Binder design against an archaeal ZPR1-type zinc finger protein

The target is a zinc finger ZPR1-type domain-containing protein from Archaea.

Target sequence: MRSEMKIECPVCRENSGLFQVTENIPHFGQTLLSSFYCKHCGYRFSDVITTEIKQGAEFKAEVRSAADLNTRVVKSSTAFVEISRPEISVQPGPASIGVITNIEGLLEAMIGPTKSVAFEGGEKIKKLAEIKLKQLMEAKEGKIPFRVKLSDPFGNSALIGKNVKKRFLSKKEIRKLEEKLGF

Starting binder sequence: MTADTPEEAIEKAKEKARERAGGAEDVPVKVRNVQFFYLKDEDDSEVSFYLVRVFYGKKGEPPQLIEDIFFLK

In silico complex, binder last:
């Protein structure tokens, strides 16, 4: 199902278009893909929300070759991501957005912030960031093996591929993640 | 730059966006994304920082996106 409606832009308060489509993502389920673009001020956002039963889940992917970098990622605004090499953890905050991408795209999204750390950090912090950048580039090129863990307390995210293992989170684990989100 | 909380990081990022727009208080500013990053070192030291992305409008120009980091104090 596809729809378009006008809603008030949160930045300039003019009405503009919200585009929504419901799609069945193989091995993930029915999803609502939302995108908004304000033609007046240019503000944009997107999100991904499952329309099915929402149960918190954790996904782990083994990346052992360049082909594994194509592992599909459905990342909602409440996804927690960790990679093992370089060891980086990314937690969502207020106003986070959703995206559909792959593992290579997750790595790409980490490169910019890590470069900023190298530029703005002191000598020790800069050296750490430069090491992480080299490892991120090697990982993105398929030159080093690593693991990806994605957790979502609301079940709106997934890793999808034959190299992926899924488990449901316990109530205790879900509560811990919700506390980090500020619920 | 530094921040203790995501709320502090957001407010500092908005302030910086307004400065980029020439200090005009009527410039629309909206946080697009906030994330918390954790980089772990082999010697057990770590670097933690907030990443904040802010949209801001400037009259007569396309809207702009600024990305800033704020180290945890």
């Amino acid at each position: 199902m596809r729809s378009e409606m006008k809603i008030e832009c949160p930045v300039c308060r003019e009405n503009s278009g919200l585009f929504q489509v419901t799609e069945n993502i193989p091995h993930f389920g029915q999803t609502l893909l939302s995108s908004f673009y304000c033609k007046h001020c240019g503000y944009r956002f997107s999100d991904v929300i499952t329309t099915e039963i929402k149960q918190g889940a954790e996904f782990k992917a083994e990346v052992r070759s360049a082909a594994d970098l194509n592992t599909r990622v459905v990342k909602s605004s409440t996804a927690f991501v960790e990679i093992s090499r370089p060891e980086i953890s990314v937690q969502p905050g207020p106003a986070s957005i959703g995206v559909i991408t792959n593992i290579e795209g997750l790595l790409e999204a980490m490169i910019g912030p890590t470069k900023s750390v190298a530029f703005e950090g002191g000598e020790k912090i800069k050296k750490l960031a430069e090491i992480k950048l080299k490892q991120l580039m090697e990982a993105k090129e398929g030159k080093i093996p690593f693991r990806v863990k994605l957790s979502d307390p609301f079940g709106n995210s997934a890793l999808i591929g034959k190299n992926v293992k899924k488990r449901f989170l316990s109530k205790k684990e879900i509560r811990k993640l919700e506390e980090k989100l500020g619920f | 730059m530094t921040a203790d909380t995501p709320e502090e990081a957001i407010e500092k990022a908005k302030e910086k966006a307004r400065e980029r727009a020439g200090g005009a208080e009527d410039v629309p500013v909206k946080v697009r994304n906030v994330q918390f990053f954790y980089l772990k070192d082999e010697d057990d030291s770590e670097v933690s920082f907030y990443l904040v992305r802010v949209f801001y409008g400037k009259k007569g120009e396309p809207p702009q996106l600024i990305e800033d980091i704020f180290f945890l104090k």

All structures and binding outcomes here are predictions, not measurements.

Mutant 1 changes the binder from K to P at position 30, F to L at 36 and G to M at 57. K30 lies against target P10 and Y43, F36 pairs its backbone with target Q91, and G57 has no steady contact. The modelled interaction gets stronger, making this the running best. P30 meets target V11, L36 adds target F183, and M57 reaches target C41. The new nonpolar contacts may help, though no mutation is isolated.

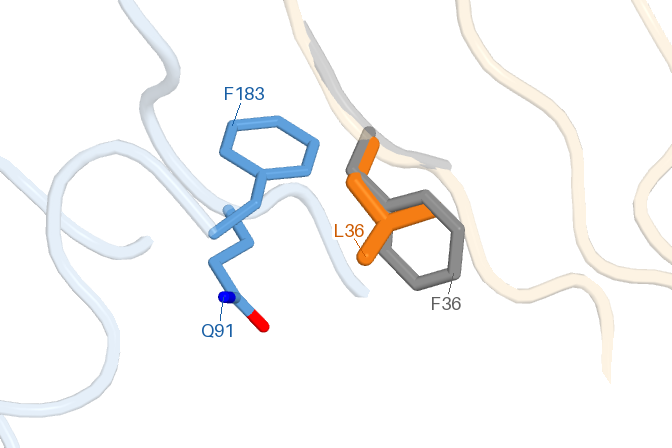
F to L at 36 beside target Q91 and F183, with the old side chain gray, the new one orange and target residues blue. These views use one predicted model apiece and draw its polar contacts as dashes; the text follows the consensus of the predictions, so the two can differ.

Mutant 2 has R to Y at position 32, which touches target I97, and K to L at 40, whose backbone hydrogen bonds to target E87 and K132. It is far inferior by the score. With no reliable placement of the binder, contacts cannot explain why.

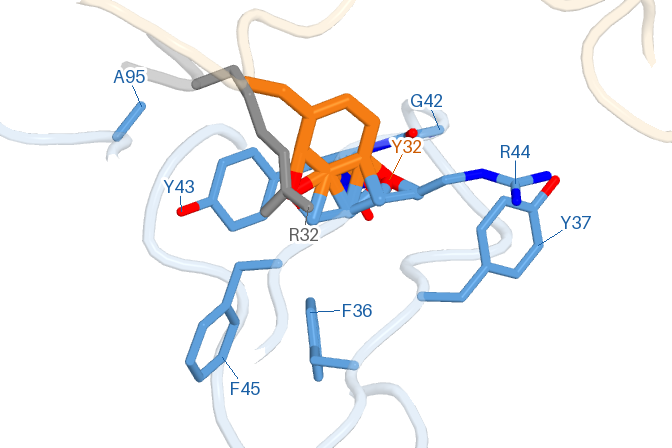
R to Y at 32 near target Y43, R44 and F45.

Mutant 3 makes three strand mutations: N to L at position 33, L to I at 36 and D to N at 41. The old residues respectively graze target residues 94–97, contact target Q91 and F183, and rest on target L128. The modelled interaction weakens. L33 gains a backbone bond to target A95, but the binder shifts, and I36 and N41 lose target F183 and L128, perhaps outweighing that gain.

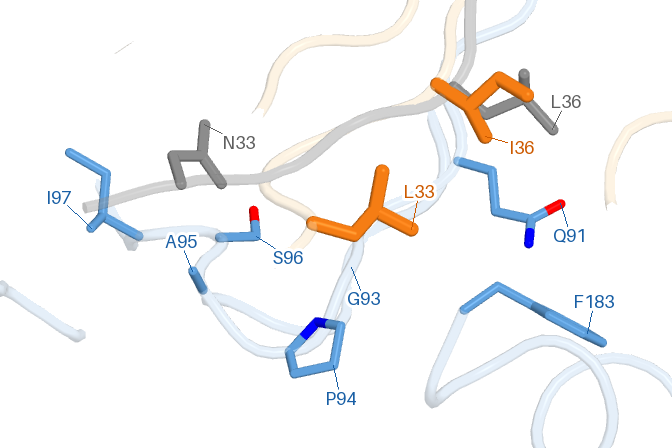
L to I at 36 and N to L at 33 near target Q91, P94 and A95.

Mutant 4 combines P to K at position 28, R to Y at 32, E to D at 67 and I to V at 69. P28 has no steady contact, R32 touches target I97, E67 skims a target helix, and I69 lies on that helix at S116, V117 and E120. By the score it is much inferior. K28 finds target C41 and Y32 finds target residues 43–45, but D67 and V69 lose the helix. Valine may be too short to reach it.

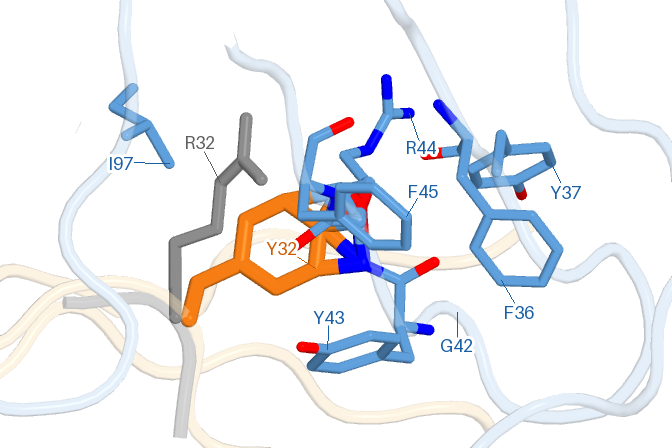
R to Y at 32 near target Y43, R44 and I97.

Mutant 5 has V to F at position 34, beside target G93 and P94, and L to W at 36, beside target Q91 and F183. The modelled interaction gets much weaker. Backbone pairing survives, but binder positions 6, 36 and 50 all lose target F183. The larger rings may disturb the neighboring packing.

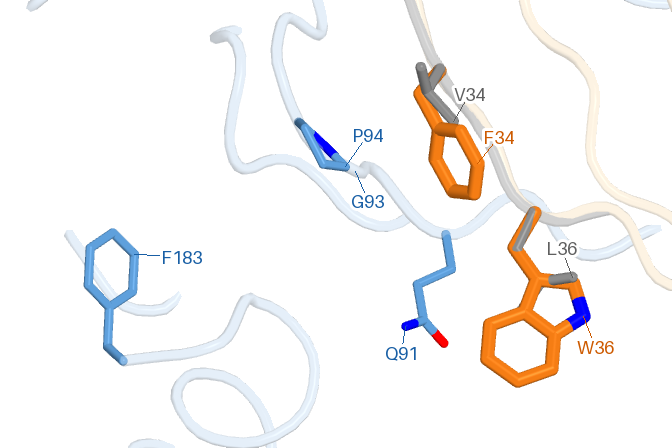
V to F at 34 and L to W at 36 near target Q91, P94 and F183.

Mutant 6 brings L to F at position 36, L to E at 51 and M to I at 57. The old side chains contact target Q91 and F183, P113, and C41, respectively. It proves far inferior by the score. F36 loses target F183, I57 only brushes target V11, and E51 puts a charge against target P113, probably a poor match for that nonpolar ring.

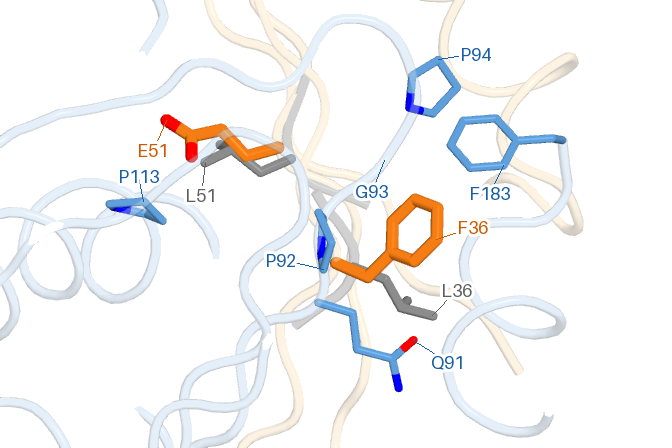
L to F at 36 and L to E at 51 near target Q91 and P113.

Mutant 7 carries V to A at position 29, V to I at 34, M to Y at 57 and P to G at 63. V29 has no regular partner, V34 meets target G93 and P94, M57 touches target C41, and P63 grazes target G42. The modelled interaction weakens sharply. The binder's position is uncertain, leaving the cause open.

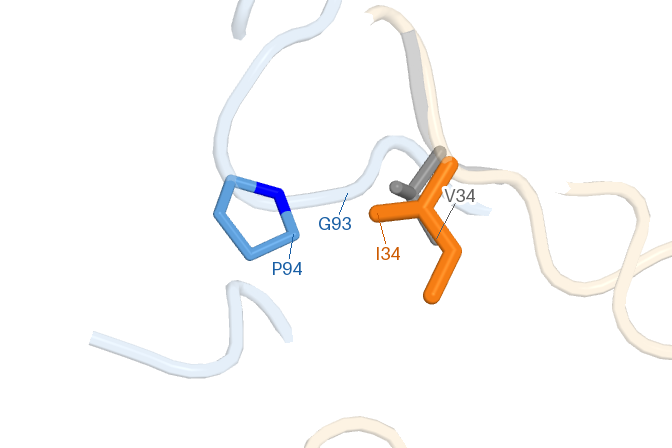
V to I at 34 beside target G93 and P94.

Mutant 8 has L to D at position 36, Y to Q at 38, L to M at 39 and D to E at 43. L36 and Y38 pair with target Q91 and S89, L39 contacts target I88 and V117, and D43 has no steady contact. It is greatly inferior by the score, with no dependable arrangement to interpret. Aspartate favors strands poorly, so D36 is one suspect.

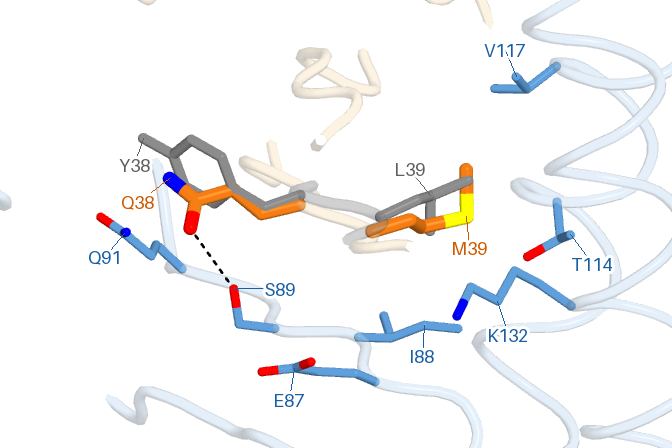
L to M at 39 and Y to Q at 38 near target I88, S89 and V117.

Mutant 9 introduces V to W at position 31, V to H at 34 and D to T at 41. V31 brushes target Y43 and A95, V34 meets target G93 and P94, and D41 touches target L128. The modelled interaction is far weaker. No trustworthy complex emerges, so crowding by the new rings is only a guess.

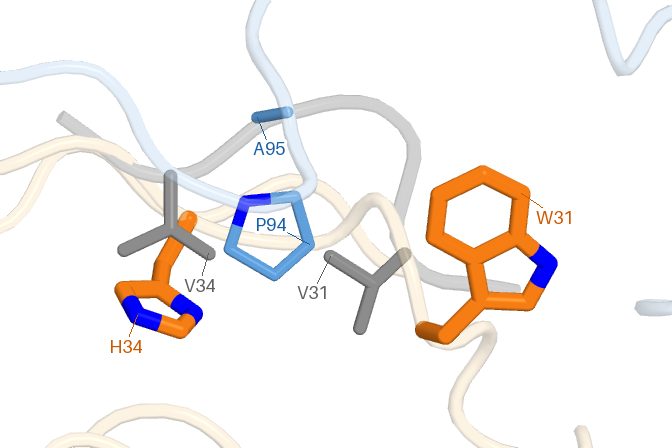
V to H at 34 and V to W at 31 near target P94 and A95.

Mutant 10 pairs R to V at position 32, next to target I97, with L to F at 36, next to target Q91 and F183. It is inferior by the score. V32 trades target I97 for Y43, and F36 loses target F183. Either change could matter.

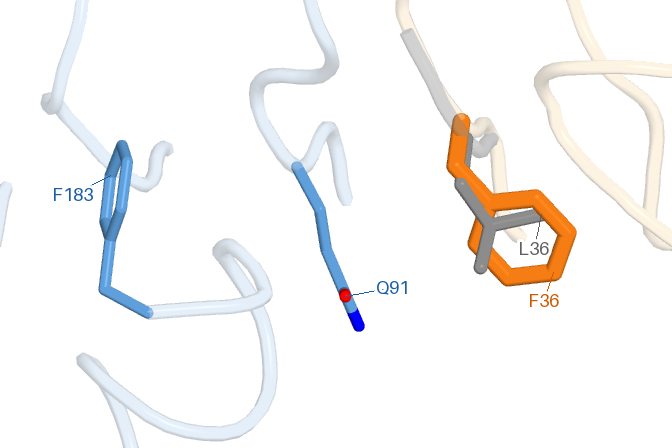
L to F at 36 near target Q91 and F183.

Mutant 11 has P to V at position 28, which lacks a steady contact, and F to I at 49, which covers target P113 and V117. The modelled interaction becomes much weaker. V28 finds no partner and I49 keeps both of its own, but binder L39 loses target V117 and binder L51 loses target P113. The ring at 49 may organize the packing around it.

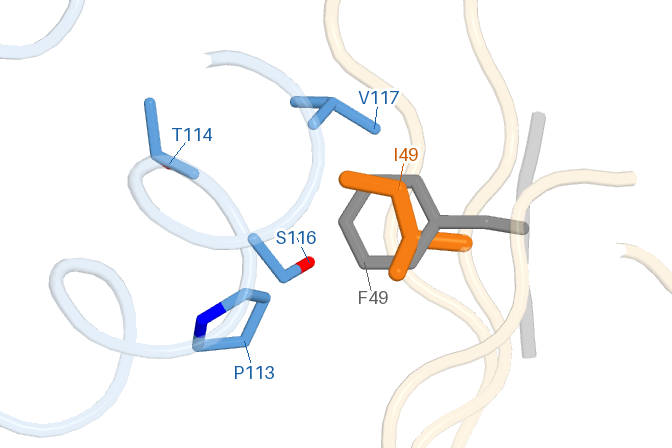
F to I at 49 beside target P113 and V117.

Mutant 12 makes L to F at position 36, against target Q91 and F183, and Y to N at 38, backbone-paired with target S89. It is about level by the score, and the running best stands. All these contacts persist, suggesting that 38 works mainly through its backbone and that F is tolerable at 36. That points tentatively to V32 as the problem in mutant 10.

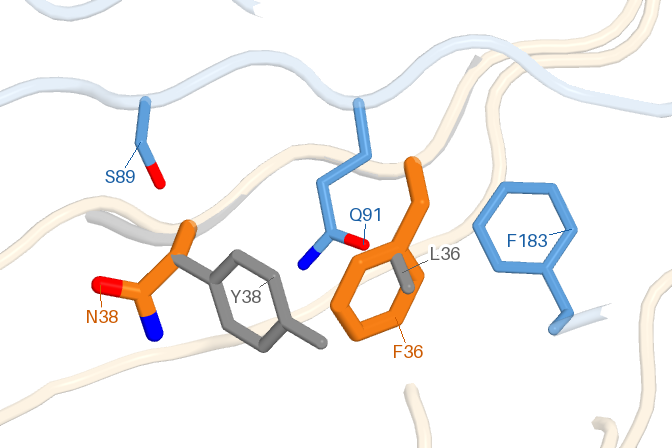
L to F at 36 and Y to N at 38 near target S89, Q91 and F183.

Mutant 13 has K to Y at position 40, which bonds to target E87 and K132, and L to Y at 51, which rests on target P113. The modelled interaction strengthens, and both mutations enter the running best. Y40 keeps its backbone bonds and spreads over target E87, I88 and S89, while Y51 stays on the proline. Broader coverage of the strand is a plausible reason, though the two mutations are not separated.

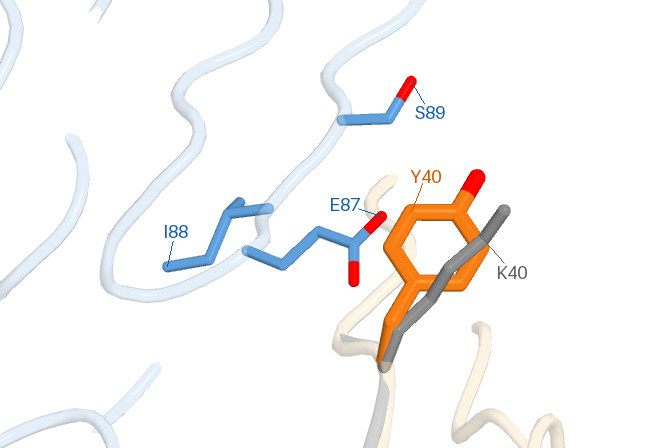
K to Y at 40 beside target E87, I88 and S89.

Mutant 14 combines V to I at position 34, Q to D at 35, Y to T at 38 and D to A at 41. V34 bonds to target G93 and S96, Q35 touches target V90, Y38 meets target S89 and Q91, and D41 touches target L128. It is superior by the score and becomes the running best. I34 lies along target residues 93–95, adding a backbone bond to A95, and D35 hydrogen bonds to target S96. T38 keeps the strand pairing, and A41 removes a charge beside target L128. Any of these may help, although I34 also appears in the much weaker mutant 7.

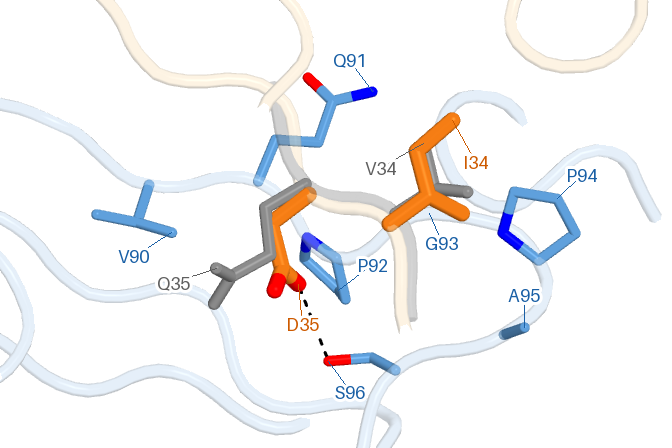
V to I at 34 and Q to D at 35 near target G93, A95 and S96.

Mutant 15 has V to F at position 31, L to W at 36, T to Y at 38 and L to Y at 39. V31 grazes target Y43 and A95, L36 and T38 pair with target Q91 and S89, and L39 sits among target I88, A129 and K132. The modelled interaction weakens greatly. W36 extends to target P94 and Y39 bonds to target T114, but binder I34 loses its bond to target A95. The added bulk may unseat the strand.

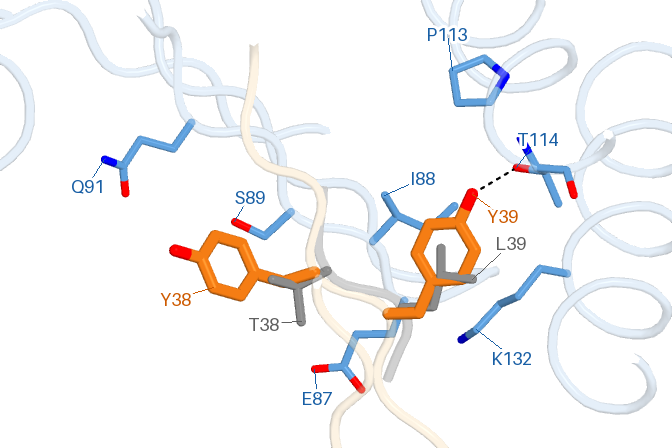
L to Y at 39 and T to Y at 38 near target I88, S89 and T114.

Mutant 16 brings P to K at position 6, V to I at 31 and R to F at 32. P6 rests on target P94, V31 skims target Y43 and A95, and R32 skims target I97. The result is far inferior by the score. K6 reaches target G182 and F183, and I31 reaches target P10, V11 and Y43. However, binder P28 and P30 lose target V11, and I34 loses its bond to target A95, so the gains may displace better contacts.

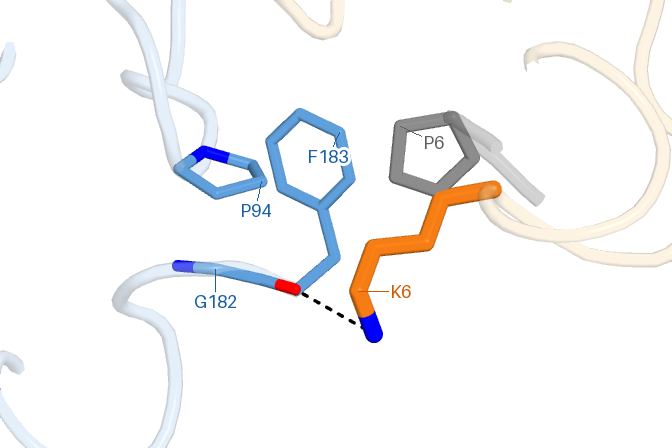
P to K at 6 near target P94, G182 and F183.

Mutant 17 carries I to A at position 34, T to S at 38, F to R at 49 and M to Y at 57. The old residues meet target 93–95, S89, P113 and V117, and V11 and 41–43, respectively. The modelled interaction is much weaker. A34 loses its backbone bonds, R49 loses target P113, and Y57 loses target G42 and Y43. Reduced packing and a charge against nonpolar target V117 are likely costs.

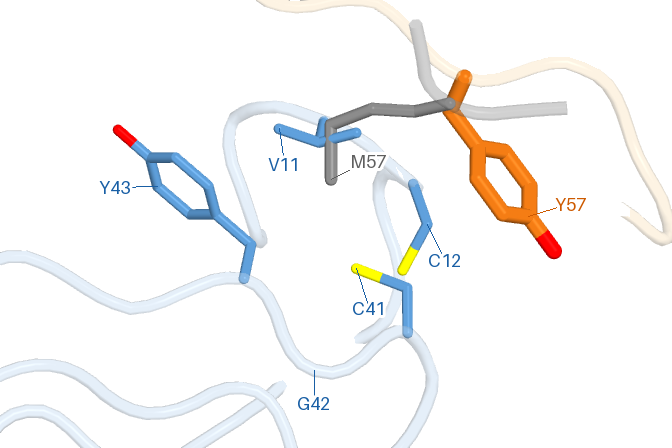
M to Y at 57 near target V11, C41 and Y43.

Mutant 18 has V to S at position 31, which brushes target Y43 and A95, and F to L at 70, which has no steady contact. It is markedly inferior by the score. L70 now touches target S116, V117 and E120, while binder P30 and M57 lose target Y43 and I34 loses its bond to target A95. The old side chains may support the binder's own shape.

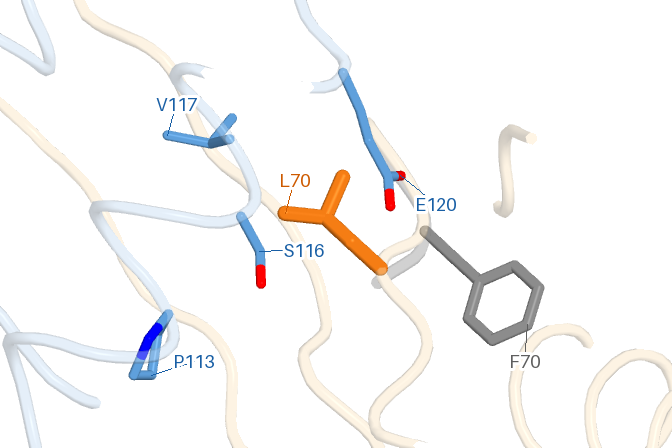
F to L at 70 near target S116, V117 and E120, with the old binder overlaid on the new pose.

The overall best is mutant 14, which also carries the mutations of mutants 1 and 13. It is far superior to the start by the score, with a confidently predicted interface.

Final binder sequence: MTADTPEEAIEKAKEKARERAGGAEDVPVPVRNIDLFTLYAEDDSEVSFYYVRVFYMKKGEPPQLIEDIFFLK

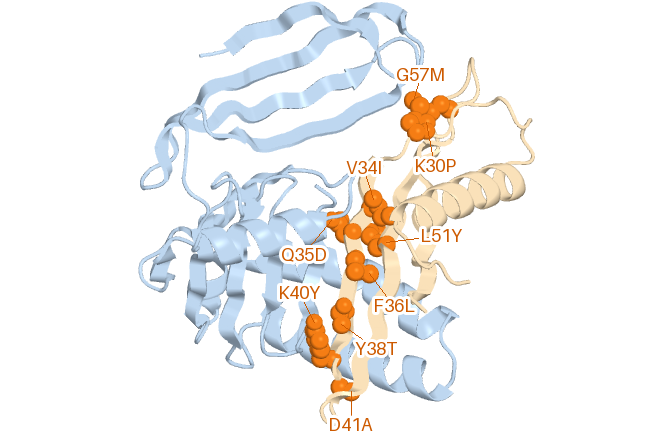
The final complex, with the target pale blue, the binder pale orange and side chains that differ from the start as orange spheres.

The predictions favor a binder strand that pairs with the target's strand edge, with binder positions 34, 36, 38 and 40 bonding to the backbone of target G93 and A95, Q91, S89 and E87. They favor a medium aliphatic side chain at 34, a hydrogen bond acceptor at 35, L or F at 36, and Y at 40, while 38 can be small. The target's helices call for nonpolar cover from binder F37, L39, A41, V47, F49, Y51, I69 and F71, especially around target P113, V117, I125 and L128. Binder P30 and M57 cover target V11 and Y43.

Changes to avoid, all seen only in combinations, include charges at binder positions 49 and 51, rings or alanine at 34, W at 36, a shorter side chain at 69, and replacement of V31, R32, L39 or M57. Extra contacts often accompany weaker predicted binding when established strand pairing or packing is lost.